# Fitting a helical minibinder against pectate lyase

This site on an Aspergillaceae pectate lyase poses a mixed chemical problem. Its strands present greasy valines among asparagines and serines, with a hydrophobic helix nearby. A binder has to cover nonpolar surface while leaving polar groups with hydrogen-bond partners.

Target sequence: MNRLLALLAVLATITSGVTARAIPAQREVLTQTNRNCEGSVVDSVHTETFGFVNLVVTGSNRIVAVAVLKGGTPNANYNVRLIQIKDRMAVDCGVCTKGGATLTTDDRGDGSINVQQAVAPGATAAWVDLNNKDDCANFFNIAPLSIV

Starting minibinder, 87 residues: MEYSEMAKIFFANMPAEDAYNVAKKLLEVAQRIKEENPNGLSEEQHEFLGLLLHFFEYADKKYGAENPELGKRFEELLQQLLEVVQQ

Predicted structure:
Amino acid sequence: MNRLLALLAVLATITSGVTARAIPAQREVLTQTNRNCEGSVVDSVHTETFGFVNLVVTGSNRIVAVAVLKGGTPNANYNVRLIQIKDRMAVDCGVCTKGGATLTTDDRGDGSINVQQAVAPGATAAWVDLNNKDDCANFFNIAPLSIV
Amino acid sequence: MEYSEMAKIFFANMPAEDAYNVAKKLLEVAQRIKEENPNGLSEEQHEFLGLLLHFFEYADKKYGAENPELGKRFEELLQQLLEVVQQ
Repeated sequence: MNRLLALLAVLATITSGVTARAIPAQREVLTQTNRNCEGSVVDSVHTETFGFVNLVVTGSNRIVAVAVLKGGTPNANYNVRLIQIKDRMAVDCGVCTKGGATLTTDDRGDGSINVQQAVAPGATAAWVDLNNKDDCANFFNIAPLSIV
Repeated sequence: MEYSEMAKIFFANMPAEDAYNVAKKLLEVAQRIKEENPNGLSEEQHEFLGLLLHFFEYADKKYGAENPELGKRFEELLQQLLEVVQQ
């Protein structure tokens, strides 16, 4: 199969809505599951999805997370924290209202942003937490993903 | 199939110059999608950009391990892709 045909097959897979039916395992869905700084479930698991996060580690040892929020609060500003885990503890949990990247939603409550960090020495996982800057109880996050 | 496994298959046995040229063409498609959708991207378009993110990460690591200058070139493409997905 020539490389053009392989590229077209990959594009067709994406445009066929495969992700709308089943989200690939190499990314994590955004849910309203409440999590502590280490990304562990605090209360109960919530399964309704509000978009997803793709997370990669580059050759220059940077974590890149691209968050795509669907169905948040319309016209709101979300603080987006990328939180690394080392030795089962958050490297820098930060605070819910500031210090992260800002994702601004449109009239539908949709928005996207990328956040990047250098991999902290010894970190083995990372997760992403989105909080409405005006109401930290309005949140979305992913389960932690391995970065090793 | 996971995006990282798709990337491995896609770049298998591909010489670095061919991979770079294909990556540039994919980036141009991503840039066109952004230009044509100034009010936001569809979920399917974000899925495509996510696939490209994993493709560029894989190429960065694969070809950069062989030649750091190649890694730098792919890292530059990855940064340009991130500008496409930035609000």

All structures and changes in binding described here are computed, and none has been checked by measurement. Each design is compared with the parent sequence, the best one up to that point. Residues belong to the binder unless marked as the target's.

## The strand around target V56 and its adjoining loop

L53, on binder helix 3, rests against target V56, while E75, on helix 4, hydrogen-bonds to target S60. What do L53F and E75D do together?

Prediction: The design ranks far worse, with no reliable binding pose. The bulkier ring, the shorter acid or both could be responsible.

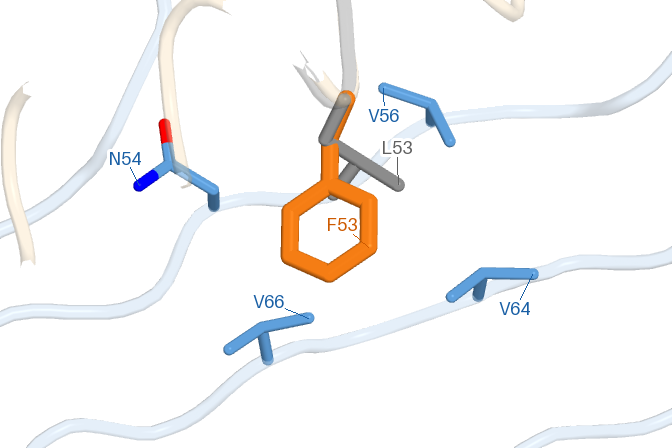
L53F overlaid on the parent pose near target V56 and V66, with the old side chain gray, the new one orange and target residues blue. Each close-up shows one of several predicted models, with close polar atoms joined by dashes; the text goes by what most predictions agree on, which may be fewer bonds.

What about E75Q alone, which turns the acid bonded to target S60 into an amide?

Prediction: It ranks far worse and cannot be confidently placed. Glutamine has similar reach, so the target loop may prefer a carboxylate's two accepting oxygens.

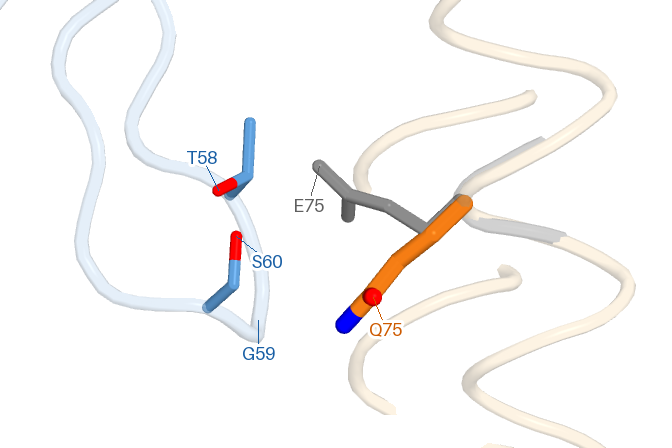
E75Q overlaid on the parent pose beside target T58, G59 and S60.

L51 has no consistent partner, and E57 lies against target V56. How do L51F and E57F fare?

Prediction: Predicted affinity is lower. The pose is uncertain, so contacts cannot explain the loss.

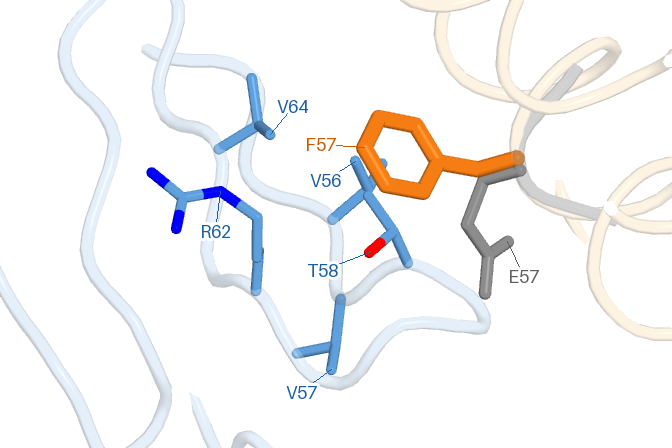
E57F overlaid on the parent pose near target V56, T58 and V64.

H54 touches target Q26 and V56 and hydrogen-bonds to target N54. What follows from H54T?

Prediction: The ranking is far worse, and no dependable pose emerges. Threonine may be too short to span those partners.

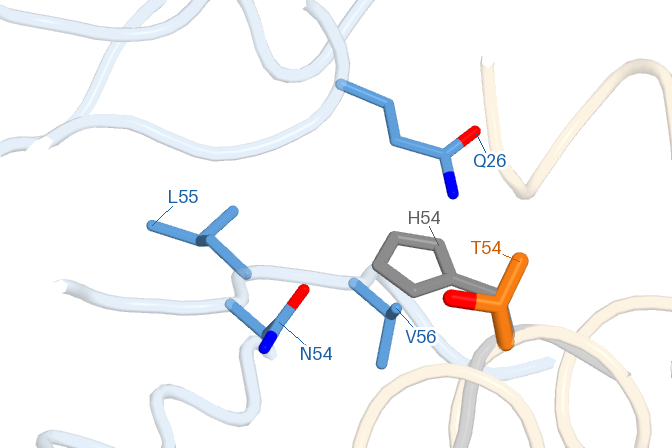
H54T overlaid on the parent pose near target Q26, N54 and V56.

G50 only grazes target N54. What happens when G50E gives it a side chain?

Prediction: Predicted affinity is much lower, without a settled pose. Glycine probably lets helix 3 approach the strand more closely than glutamate can.

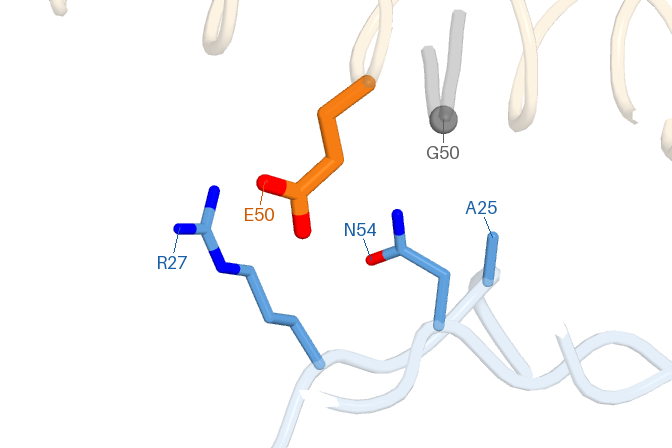
G50E beside target A25, R27 and N54.

H54D puts an acid by target Q26, N54 and V56, while D60E lengthens one bonded to the backbone of target G59. How does the pair rank?

Prediction: Far worse, with no trustworthy placement. Losing histidine fits the H54T result, though D60E may contribute.

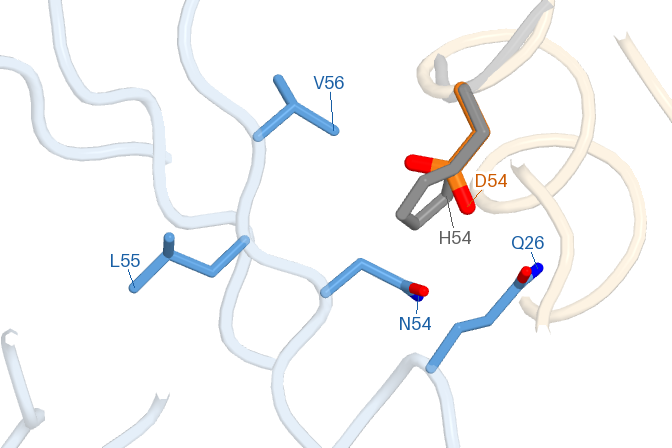
H54D overlaid on the parent pose near target Q26, N54 and V56.

## The binder's tail and the target helix

V85, late in helix 4, contacts target V66. What does V85M change?

Prediction: Predicted affinity is higher, and V85M joins the parent sequence. M85 still meets target V66, and its backbone bonds to target S112. Nearby, Q79 bonds to target Q116, and Q86 engages target I113 and N114. Flexible methionine may let the tail settle along that strand.

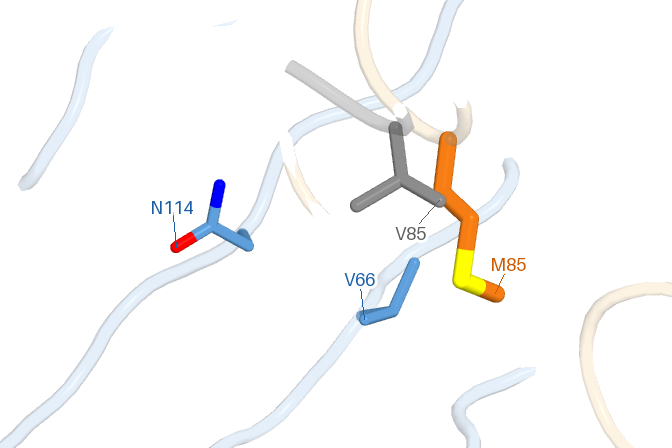
V85M with target V66 and N114.

F10, on helix 1, touches target A6, and E57 touches target V56. What comes of F10M with E57A?

Prediction: This design ranks far better, and both mutations carry forward. M10 has no regular contact, while A57 still meets target V56. The Q87 backbone gains a bond to target S112, though E75 and Q79 lose their hydrogen bonds. Removing a charge beside valine plausibly helps, but neither mutation is tested alone.

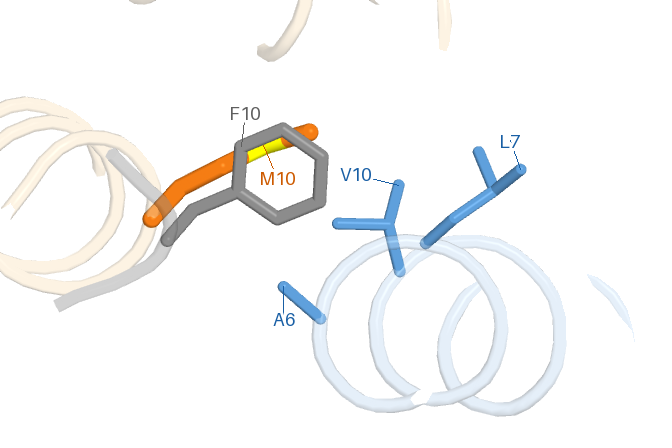
F10M near target A6, L7 and V10.

L51 lacks a steady partner, and Q79 just brushes target Q116. Where do L51Y and Q79K leave the design?

Prediction: It ranks worse. Y51 reaches target V18, K79 makes no lasting contact, and hydrogen bonds appear elsewhere to target K70 and S60. These contacts do not account for the drop.

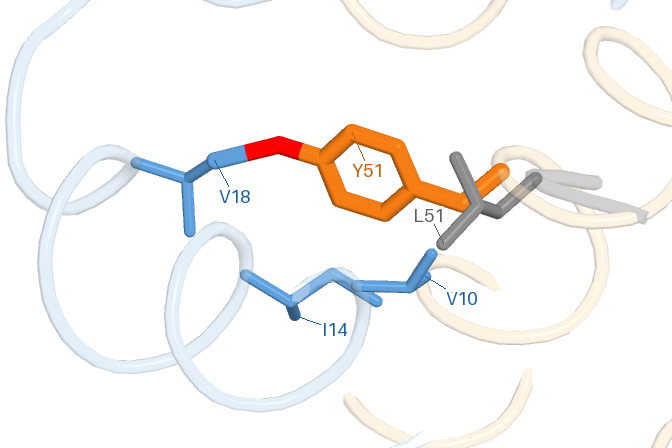
L51Y near target V10, I14 and V18.

M10 is disengaged, while Q86 touches target I113 and bonds to target N114. What is the effect of M10F plus Q86S?

Prediction: Predicted affinity is higher, making this the parent sequence. The restored F10 meets target V10, and S86 keeps glutamine's partners while adding a bond to the backbone of target N114. E43 pairs with target K70, and Q79 regains target Q116. Short serine may draw the tail closer, although the ring could matter too.

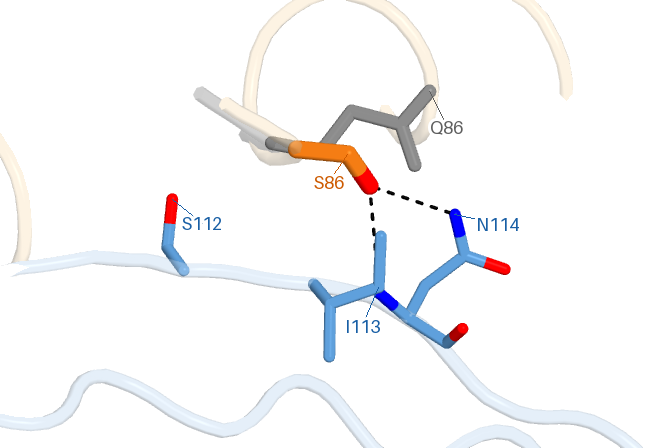
Q86S alongside target S112, I113 and N114.

## Across the target's sheet

L53 now lies against target V56 and V66. How does trimming it with L53A turn out?

Prediction: The design ranks far worse. A53 scarcely reaches target V56, the binder shifts, and the salt bridge to target K70 disappears. Leucine probably fills space between the valines that alanine leaves empty.

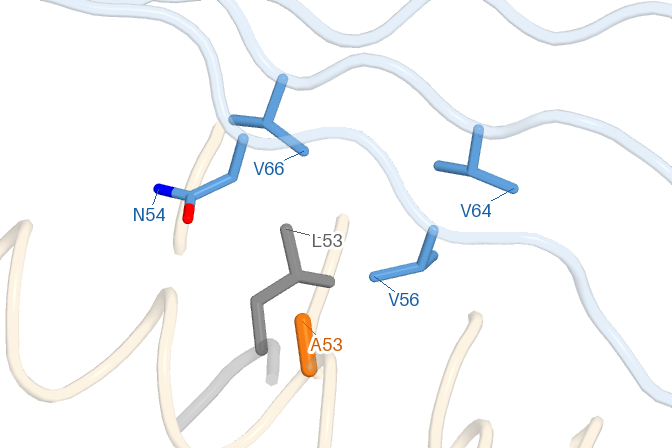
L53A among target N54, V56, V64 and V66.

H46, early in helix 3, touches target V68. What does the larger ring of H46W do?

Prediction: It ranks better and enters the parent sequence. W46 spans target F52, V68 and S112. The binder moves, L53 trades target V66 for N54, and E43 loses its salt bridge. Broader nonpolar burial seems to outweigh that loss.

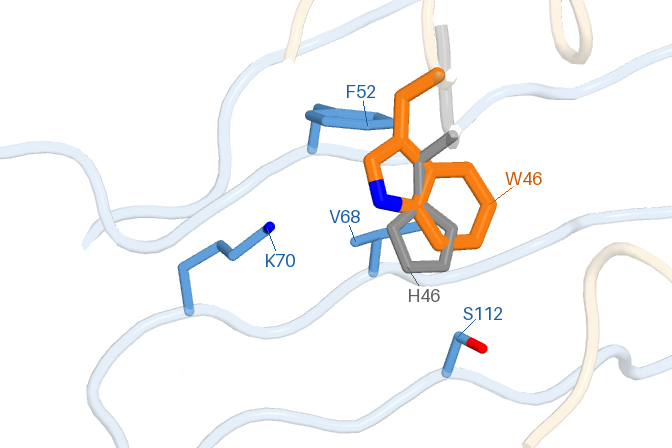
H46W with target F52, V68, K70 and S112.

E75 now bonds to target T58 and S60, and S86 engages target I113 and N114. What if E75K and S86R make both positive?

Prediction: Predicted affinity is much lower. K75 keeps target S60 but loses T58, R86 retains only target I113, and Q87 loses its backbone pairing with target S112. Disrupted hydrogen bonding at either site could explain it.

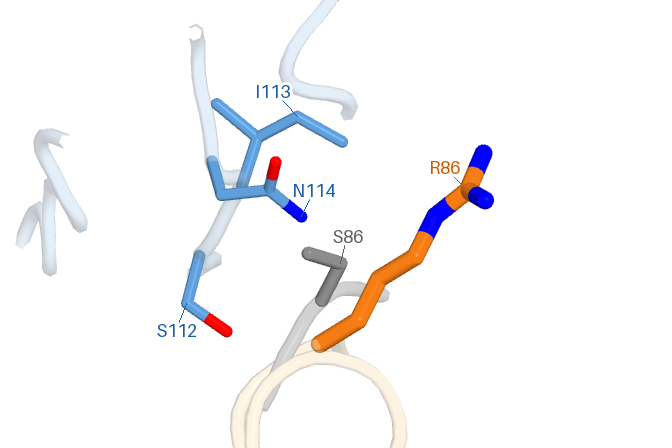
S86R beside target S112, I113 and N114.

The N39 backbone bonds to target R108, and H54 rests on target Q26 and V56. How do N39D and H54R compare with the parent sequence?

Prediction: Together they rank worse. Both positions keep their partners, while L53 loses target N54. Arginine may fit less neatly than histidine, but the contacts leave the cause unclear.

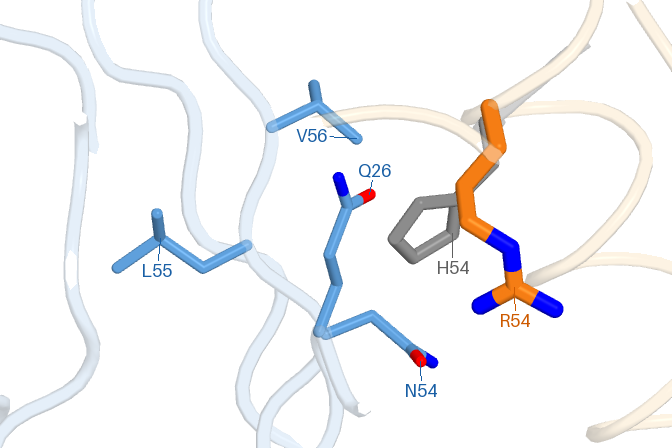
H54R near target Q26, N54 and V56.

## Around the rim

D60 hydrogen-bonds to the backbone of target G59. What happens with D60S?

Prediction: The ranking is essentially unchanged, so the parent sequence stays. Serine bonds to the same backbone, suggesting that the charge is dispensable.

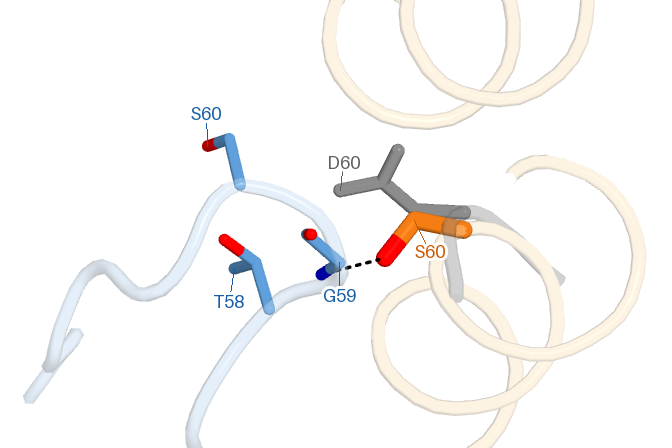
D60S beside target T58, G59 and S60.

F48 leans on I14 of the target helix. What does F48M do?

Prediction: Predicted affinity is about level, and the mutation is not kept. M48 has no persistent contact, so the ring's contribution is probably small.

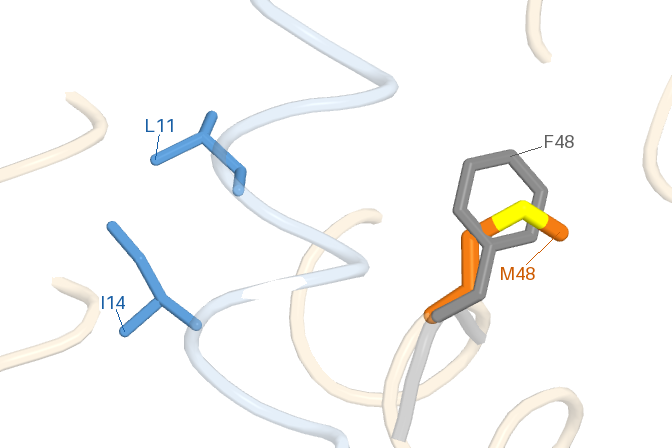
F48M near target L11 and I14.

F10 now touches target A6 and L7, while W46 covers target F52, V68 and S112. How do F10M and W46E fare together?

Prediction: They rank far worse. The pose moves, M10 only skims target L8, and E46 keeps target F52 while forming a salt bridge with target K70. That charge pair apparently cannot replace the packing of the two aromatic side chains.

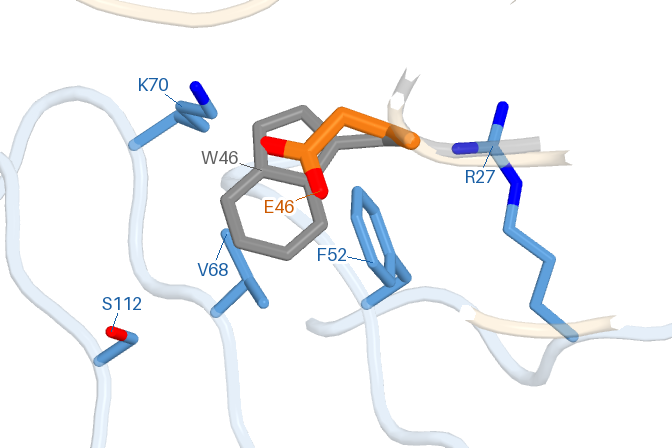
W46E with target F52, V68, K70 and S112.

G40 and E47 make only glancing contact with target R108 and R27, respectively. What about G40Y with E47V?

Prediction: The rank holds roughly steady, and neither is retained. Y40 lies against target R108, while V47 hardly reaches target I23 and R27. These contacts may be too peripheral to matter.

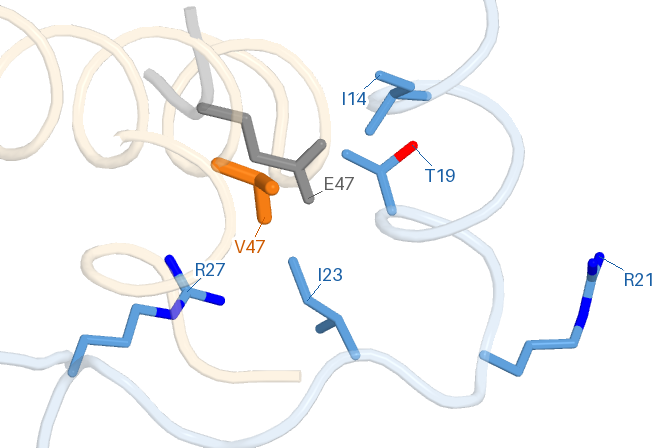
E47V near target I23 and R27.

Q79 hydrogen-bonds to target Q116. What results from shortening it with Q79T?

Prediction: Predicted affinity is about the same, and Q79 stays. T79 loses the bond, while L78 gains contact with target T58. Water may readily replace the missing partner.

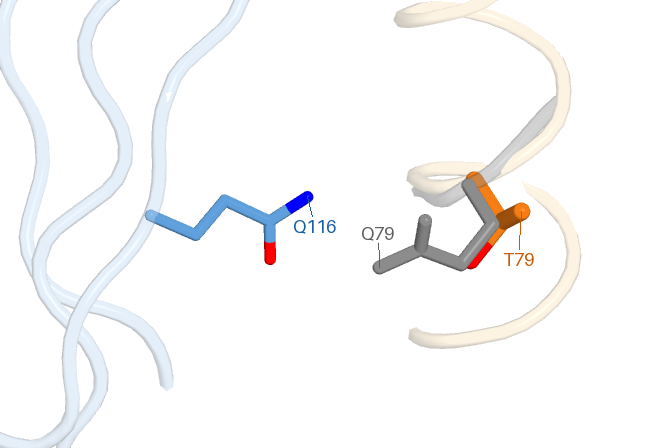
Q79T with target Q116.

## What this target wants from a binder

The best design carries H46W, E57A, V85M and Q86S. It ranks far better than the start and has a confidently predicted interface.

Final sequence: MEYSEMAKIFFANMPAEDAYNVAKKLLEVAQRIKEENPNGLSEEQWEFLGLLLHFFAYADKKYGAENPELGKRFEELLQQLLEVMSQ

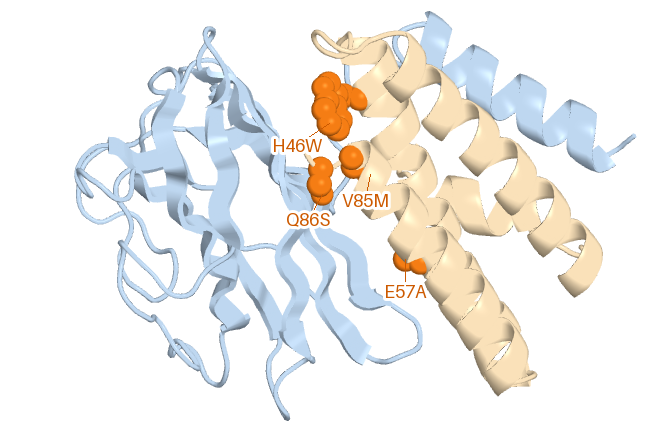
The final complex, with the target pale blue, the binder pale orange and side chains that differ from the start as orange spheres.

The predictions favor nonpolar side chains sized to the target's sheet: a broad aromatic at 46 over target F52 and V68, leucine at 53 against target V56, and methionine at 85 on target V66. Alanine at 57 and phenylalanine at 10 belong to the best design, though both were tested only alongside other mutations.

Around that core, they favor glycine at 50, histidine at 54, glutamate at 75 for target T58 and S60, and probably a small hydrogen-bonding residue at 86 beside target N114. Positions 40, 47, 48, 60 and 79 tolerate the substitutions tried.

They argue against a large acid at 50, shrinking 53 or 54, and neutralizing 75. Paired mutations also caution against an acid at 46 or a long, positive side chain at 86.